# A nanobody against a DUF3168 protein

The binder covers a helix and the loop that follows it on a DUF3168 domain-containing protein from Sphingomonadaceae. The helix presents a phenylalanine and an arginine, while the loop offers another phenylalanine, a proline and exposed backbone.

Target sequence: MIDPSLPLQAAIFAALRSEGVVNVFATVPAGTALPWTVIGDDQILSAYESAEMYECFADVHVFGKKPQHKEQAALVMTALNAPIVIENFGIVEYGFEESRNVDEKDNQVGHVVMTFRFLVQPL

Starting nanobody (VHH): QVQLVESGGGLVQSGDSLRLSCTASGRTVSGWFLGWYRQAPGKRRELVADISPKGKPIYADSVKGRFTISRDNTKDTVYLQMNSLKPEDTAVYYCNAIDGRGIEAYWGKGTQVTVSS

Every structure and binding outcome here is computed rather than measured. Residues are numbered sequentially along each chain, not by an antibody scheme.

At the start, the binder's CDR1 and CDR3 meet the helix, and its CDR2 residue Asp50 forms a salt bridge with target Arg17. Its framework lies along the target loop. Each mutant is made from, and compared with, the best design so far.

## CDR3 and the target's phenylalanines

Q: What is the binding outcome of Ile98Asn? Binder Ile98 rests against target Phe13 and Phe25.

A: A predicted reduction, with no reliable bound pose. A polar amide probably suits these aromatic rings less well than a branched hydrocarbon does. Ile98 stays.

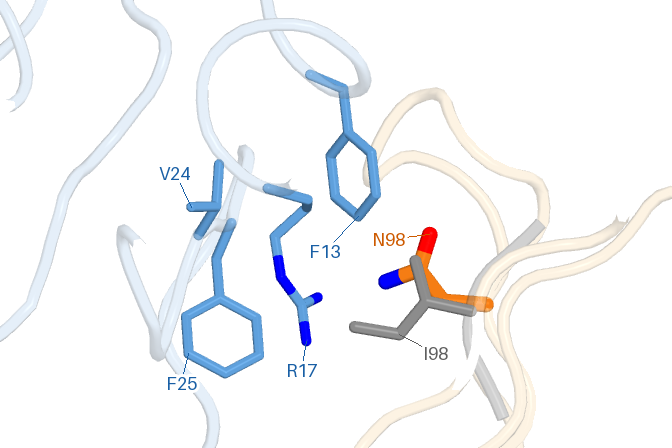
Ile98Asn, with the old side chain in gray, the new in orange, and target Phe13, Arg17, Val24 and Phe25 in blue. Dashes in these pictures mark polar contacts in a single prediction; the text follows the consensus of the predictions, so the two can differ.

Q: Suppose Ile98Ala is paired with Gly100Met, at a glycine that grazes target Ala10 and Phe13. What happens to binding?

A: Predicted binding decreases, and the mutant cannot be placed with confidence. Alanine may be too short to reach the target's rings, though methionine could also be responsible. Neither is kept.

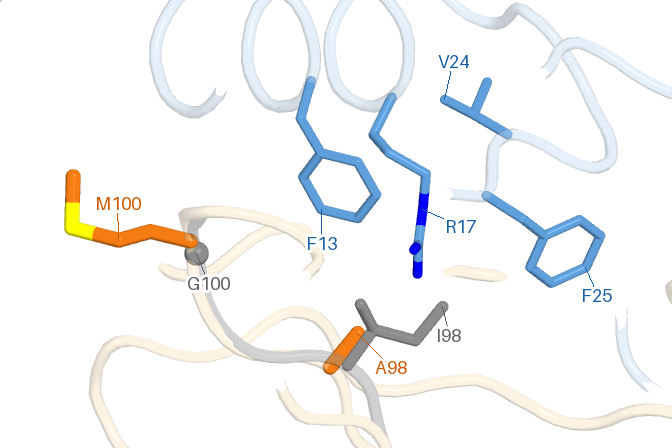
Ile98Ala and Gly100Met, with target Phe13, Arg17 and Phe25.

Q: Are Asp99Asn and Ile103His likely to make the binder stickier? Asp99 brushes target Phe13, and Ile103 just reaches target Leu6 and Gln9.

A: No, it is predicted to be far less sticky, and both are discarded. No dependable pose is available to explain the loss. Even lightly contacting residues may help shape CDR3.

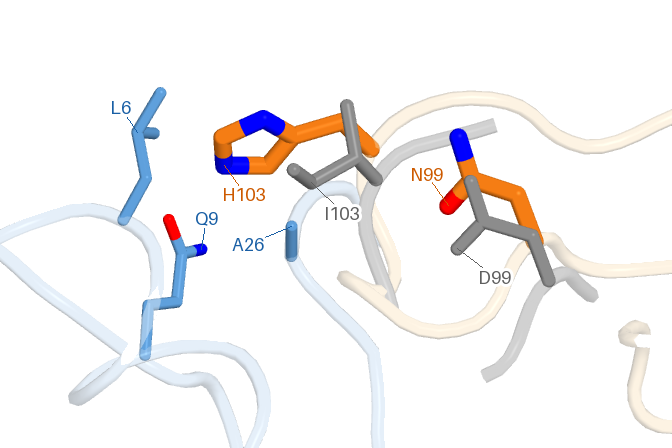
Ile103His and Asp99Asn, with target Leu6, Gln9 and Ala26.

## CDR2 at the start of the target loop

Q: What is the binding outcome of Ile58Leu, at a residue lying against target Gly20?

A: A predicted improvement, and Leu58 is carried forward. Leucine keeps that contact, while binder Ile103 now settles against target Gln9. The different branching may subtly reseat the binder, but the local contacts do not explain the gain.

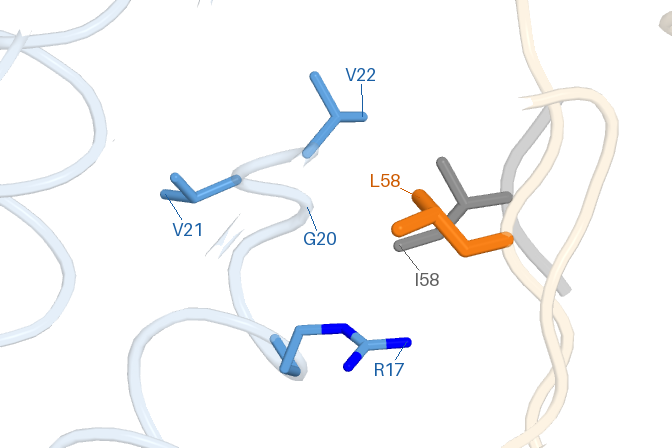
Ile58Leu beside target Gly20, Val21 and Val22.

## The binder loops around target Phe13

Q: What happens if Ile98Phe, Gly100Val and Arg101Lys arrive together? Besides the positions near target Phe13, this alters Arg101, which contacts target Ala10 and hydrogen-bonds through its backbone to target Gln9.

A: Modelled binding falls sharply, leaving no trustworthy pose, and the mutant is dropped. Extra bulk may crowd CDR3, but no single substitution can take the whole blame.

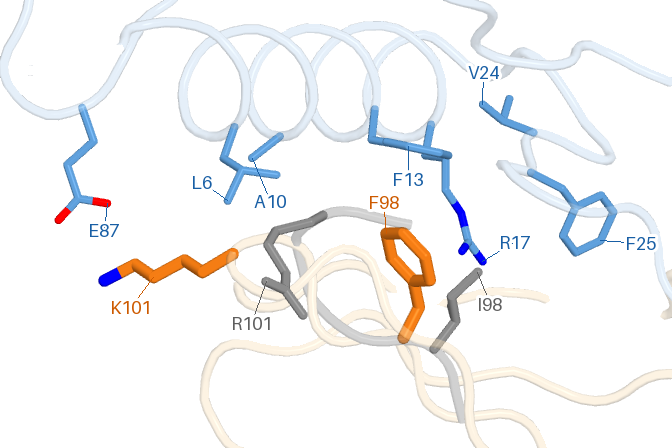
Ile98Phe and Arg101Lys, with target Ala10, Phe13 and Phe25.

Q: Is Phe33Tyr, combined with Ile98Phe and Gly100Val, likely to make the binder stickier? Phe33, in CDR1, leans on target Phe13 and Arg17.

A: No, it is expected to be much less sticky, and its placement is uncertain. Ile98Phe and Gly100Val also occur in the previous mutant, which casts suspicion on that pair. Nothing is kept.

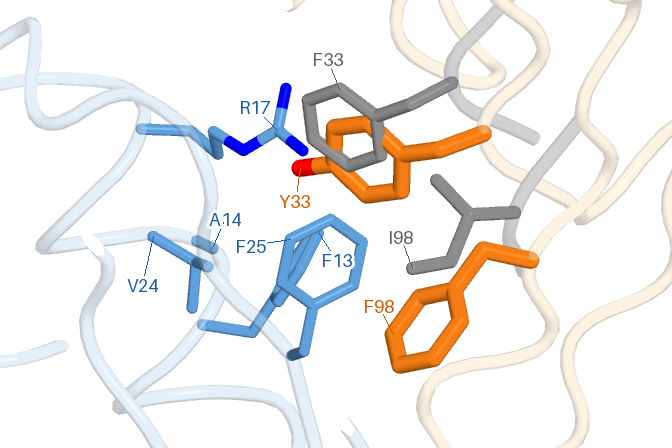
Phe33Tyr and Ile98Phe, with target Phe13, Arg17 and Phe25.

Q: What is the binding outcome of Phe33Met, Leu58Arg and Asp99Glu? Phe33 meets target Phe13 and Arg17, Leu58 covers target Gly20, and Asp99 skims target Phe13.

A: A large predicted reduction, without a convincing pose, so all are discarded. Losing a ring or adding positive charge near target Arg17 could each hurt, but the effects cannot be separated.

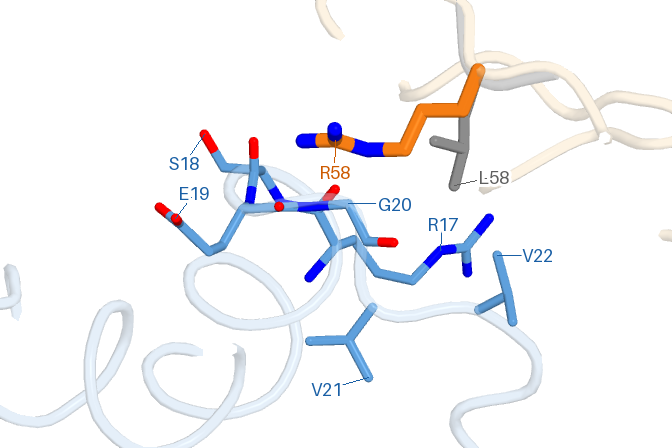
Leu58Arg, with the mutant superimposed on the earlier design's pose, near target Arg17, Glu19 and Gly20.

Q: Suppose Ile98Phe is introduced alone, where isoleucine touches target Phe13 and Phe25. What happens to binding?

A: Predicted binding decreases, so Ile98 remains. Phenylalanine reaches the same rings, but binder Arg101 loses its hydrogen bond to target Gln9, and binder Ile103 loses its packing there. The larger side chain may displace CDR3, suggesting that shape matters as well as hydrophobicity.

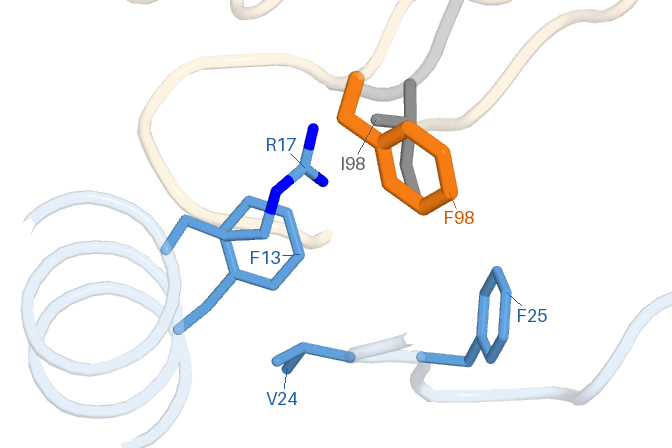
Ile98Phe beside target Phe13 and Phe25.

Q: Is Phe33Tyr alone, at the ring contacting target Phe13 and Arg17, likely to make the binder stickier?

A: Yes, it is predicted to be stickier, and Tyr33 is kept. Tyrosine retains those contacts, while binder Tyr37 stops packing against target Phe25. The hydroxyl may suit the polar surroundings of the arginine, though no new hydrogen bond appears. A helpful substitution can thus be hidden in an unfavorable combination.

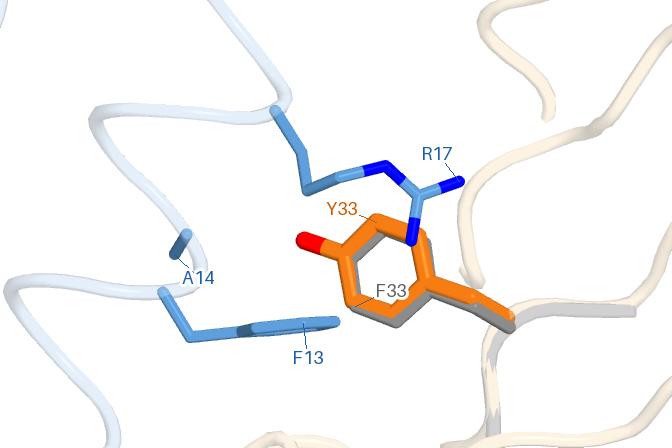
Phe33Tyr beside target Phe13, Ala14 and Arg17.

## Along the helix, from target Gln9 to Arg17

Q: What is the binding outcome of Ser52Asn, Lys54Asp and Ile103Leu? Ser52 and Lys54, in CDR2, have no consistent target contact, while Ile103 rests on target Gln9.

A: A large predicted improvement, and all three are carried forward. Asn52 lies against target Arg17 and hydrogen-bonds to its backbone and side chain. Asp54 makes no lasting contact, and Leu103 stays on target Gln9.

Elsewhere in the binder, Asp50 adds packing against target Arg17, and Gly102 replaces Arg101 in bonding to target Gln9. Gly102 gives up a backbone bond with target Ala26, and Leu47 leaves target Val22. Fuller engagement of the target arginine is a plausible reason, but this mutant alone cannot assign credit.

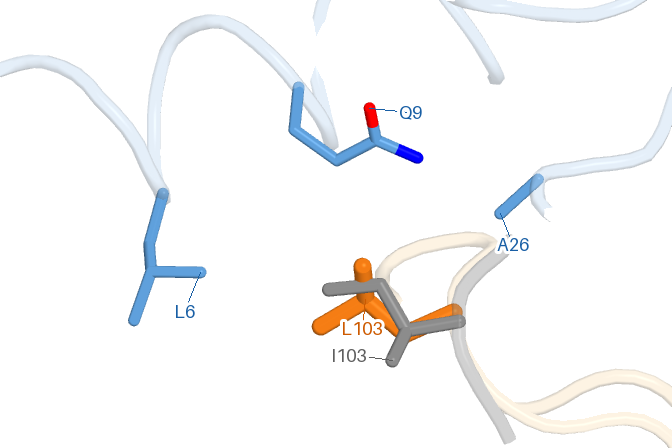
Ile103Leu, with target Leu6, Gln9 and Ala26.

Q: What happens if Asn52Ser restores serine, replacing the amide bonded to target Arg17?

A: Computed binding decreases, so Asn52 stays. Serine has no stable hold on the target. Binder Leu47 returns to target Val22, and the bond to target Gln9 shifts back from binder Gly102 to Arg101. This reversal isolates a contribution from Asn52, probably through its longer reach and hydrogen bonding.

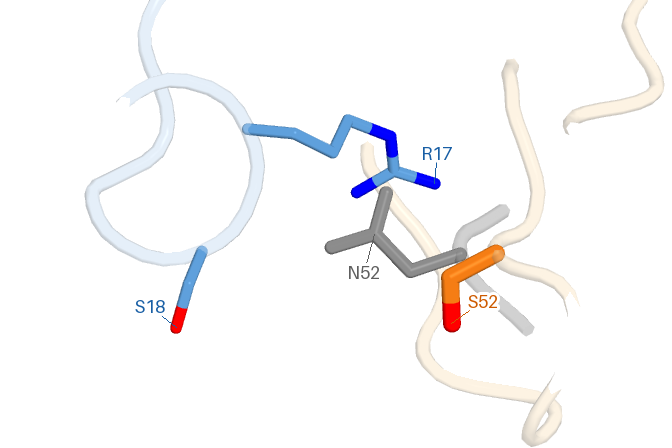
Asn52Ser beside target Arg17 and Ser18.

## The target loop around Phe25 and Pro29

Q: Are Val29Ile in CDR1 and Ala105Ile in CDR3 likely to make the binder stickier? Neither original residue consistently touches the target.

A: Yes, the prediction is a stickier binder, and both join the best design so far. Ile105 reaches target Phe25 and Pro29, and binder Arg101 regains its backbone bond to target Gln9. Binder Ile29 still makes no regular contact. Ile105 covering a nonpolar patch is the likelier cause, although it is not tested alone.

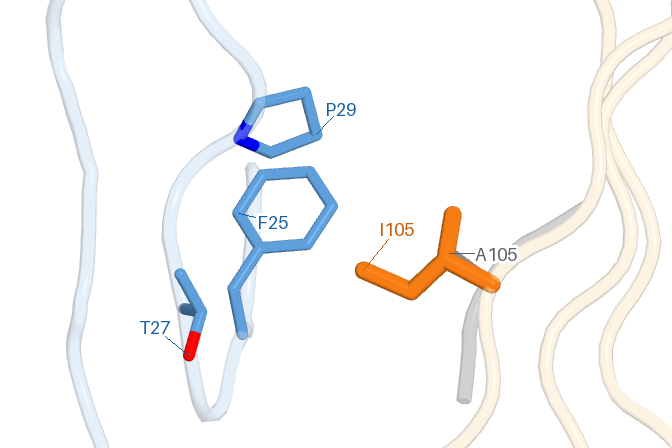
Ala105Ile beside target Phe25, Thr27 and Pro29.

## Binder positions facing the helix

Q: What is the binding outcome of Gly100Ile with Gly102Ile? Gly100 grazes target Ala10, and Gly102 lightly meets target Gln9, Phe13 and Ala26.

A: A predicted reduction, so the glycines stay. Ile100 presses against target Ala10, Phe13 and Ala14, while Ile102 only brushes target Leu6 and Gln9. Binder Leu47 and Leu103 gain packing, but binder Asn52 loses its hydrogen bonds to target Arg17, and binder Leu58 leaves target Val22. The added bulk may tilt the binder, gaining nonpolar contact at the expense of CDR2.

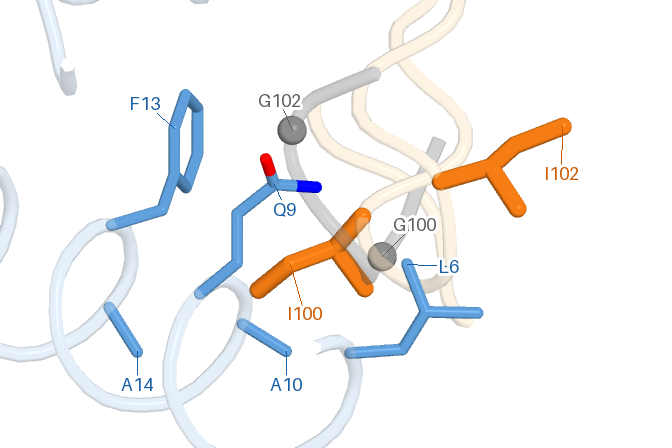
Gly100Ile and Gly102Ile, with target Gln9, Ala10, Phe13 and Ala14.

Q: Suppose Asp50Ile accompanies Leu103Val. Asp50 forms the salt bridge with target Arg17, and Leu103 lies on target Gln9. What happens to binding?

A: Predicted binding drops steeply, and neither is kept. Ile50 still touches the arginine but cannot pair with its charge, and Val103 scarcely reaches the glutamine. Binder Arg101 loses its bond to target Gln9, while binder Leu47 regains target Val22. The missing salt bridge is the leading suspect, though the shorter valine may contribute.

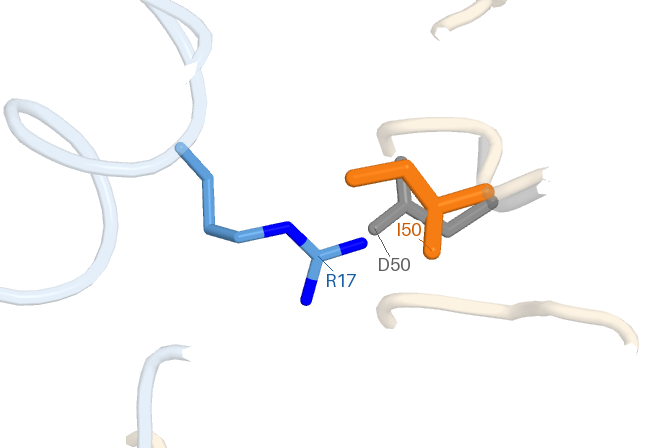
Asp50Ile beside target Arg17.

Q: Is Tyr33Pro, replacing the ring against target Phe13 and Arg17, likely to make the binder stickier?

A: No, it is predicted to be less sticky, so Tyr33 remains. Proline touches the same residues, but binder Asp50 loses its packing against target Arg17. Proline's smaller surface or constrained backbone may support this region less well.

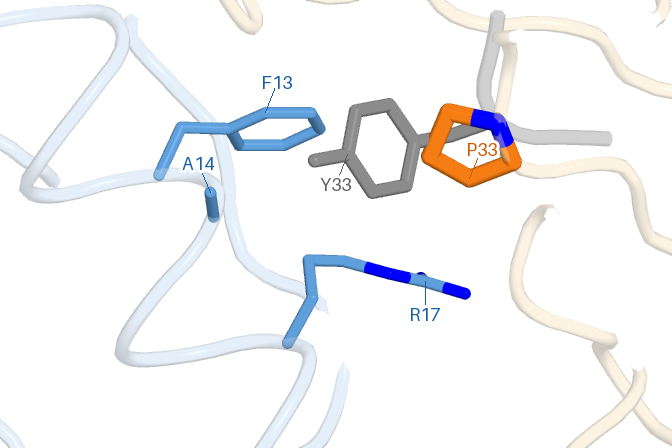
Tyr33Pro, with target Phe13, Ala14 and Arg17.

Q: What is the binding outcome of Gly102Asp, at the glycine skimming target Gln9, Phe13 and Ala26?

A: No meaningful predicted shift, and Gly102 is retained. Aspartate only grazes target Gln9. Binder Leu103 gains contact with target Phe13 and Ala26, while binder Arg101 loses its hold on target Gln9 and Ala10. These changes may roughly cancel.

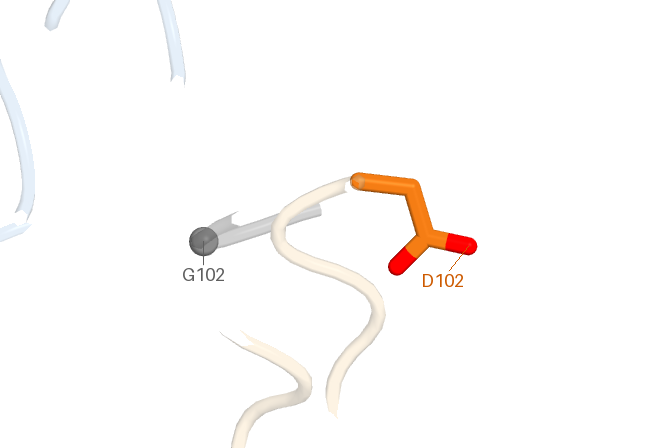
Gly102Asp, with the earlier binder superimposed on the new pose and no target residue near enough to draw.

## What this target wants from a binder

The overall best design carries Val29Ile, Phe33Tyr, Ser52Asn, Lys54Asp, Ile58Leu, Ile103Leu and Ala105Ile. It is predicted to bind far better than the starting nanobody, and its interface is modelled with confidence.

Final sequence: QVQLVESGGGLVQSGDSLRLSCTASGRTISGWYLGWYRQAPGKRRELVADINPDGKPLYADSVKGRFTISRDNTKDTVYLQMNSLKPEDTAVYYCNAIDGRGLEIYWGKGTQVTVSS

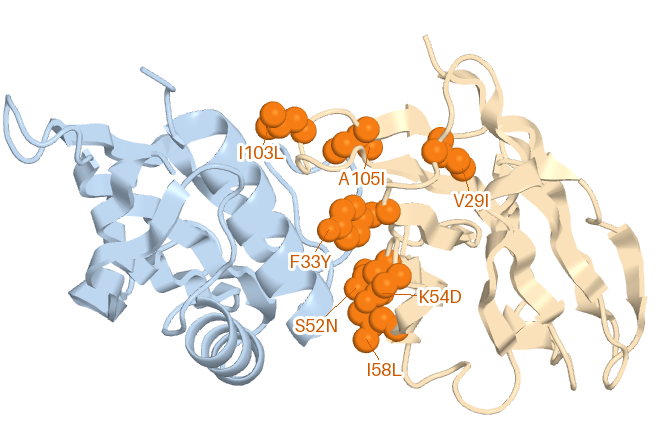
The final complex, with the target in pale blue, the binder in pale orange, and side chains that differ from the start as orange spheres.

The predictions favor surrounding target Arg17 with an acidic side chain at binder position 50, a hydrogen-bonding amide at 52, and a tyrosine at 33 that also covers target Phe13. They favor medium-sized aliphatic residues on the nonpolar patches: Ile98 against target Phe13 and Phe25, Leu58 against target Gly20 and Val22, and probably Ile105 against target Phe25 and Pro29.

Binder Arg101 and Leu103 meet target Gln9, binder Lys56 bonds to the backbone of target Ser18, and framework residues Tyr37, Arg44, Arg45 and Trp107 hold the target loop. Lys56 and the framework are never varied, so their preferences remain unknown.

The predictions disfavor a polar amide or an aromatic ring at binder position 98, proline at 33, serine at 52, and bulky side chains at 100 and 102 together. Removing the charge at 50 also looks risky. Added hydrophobic contact appears to help only when the polar contacts around target Arg17 survive.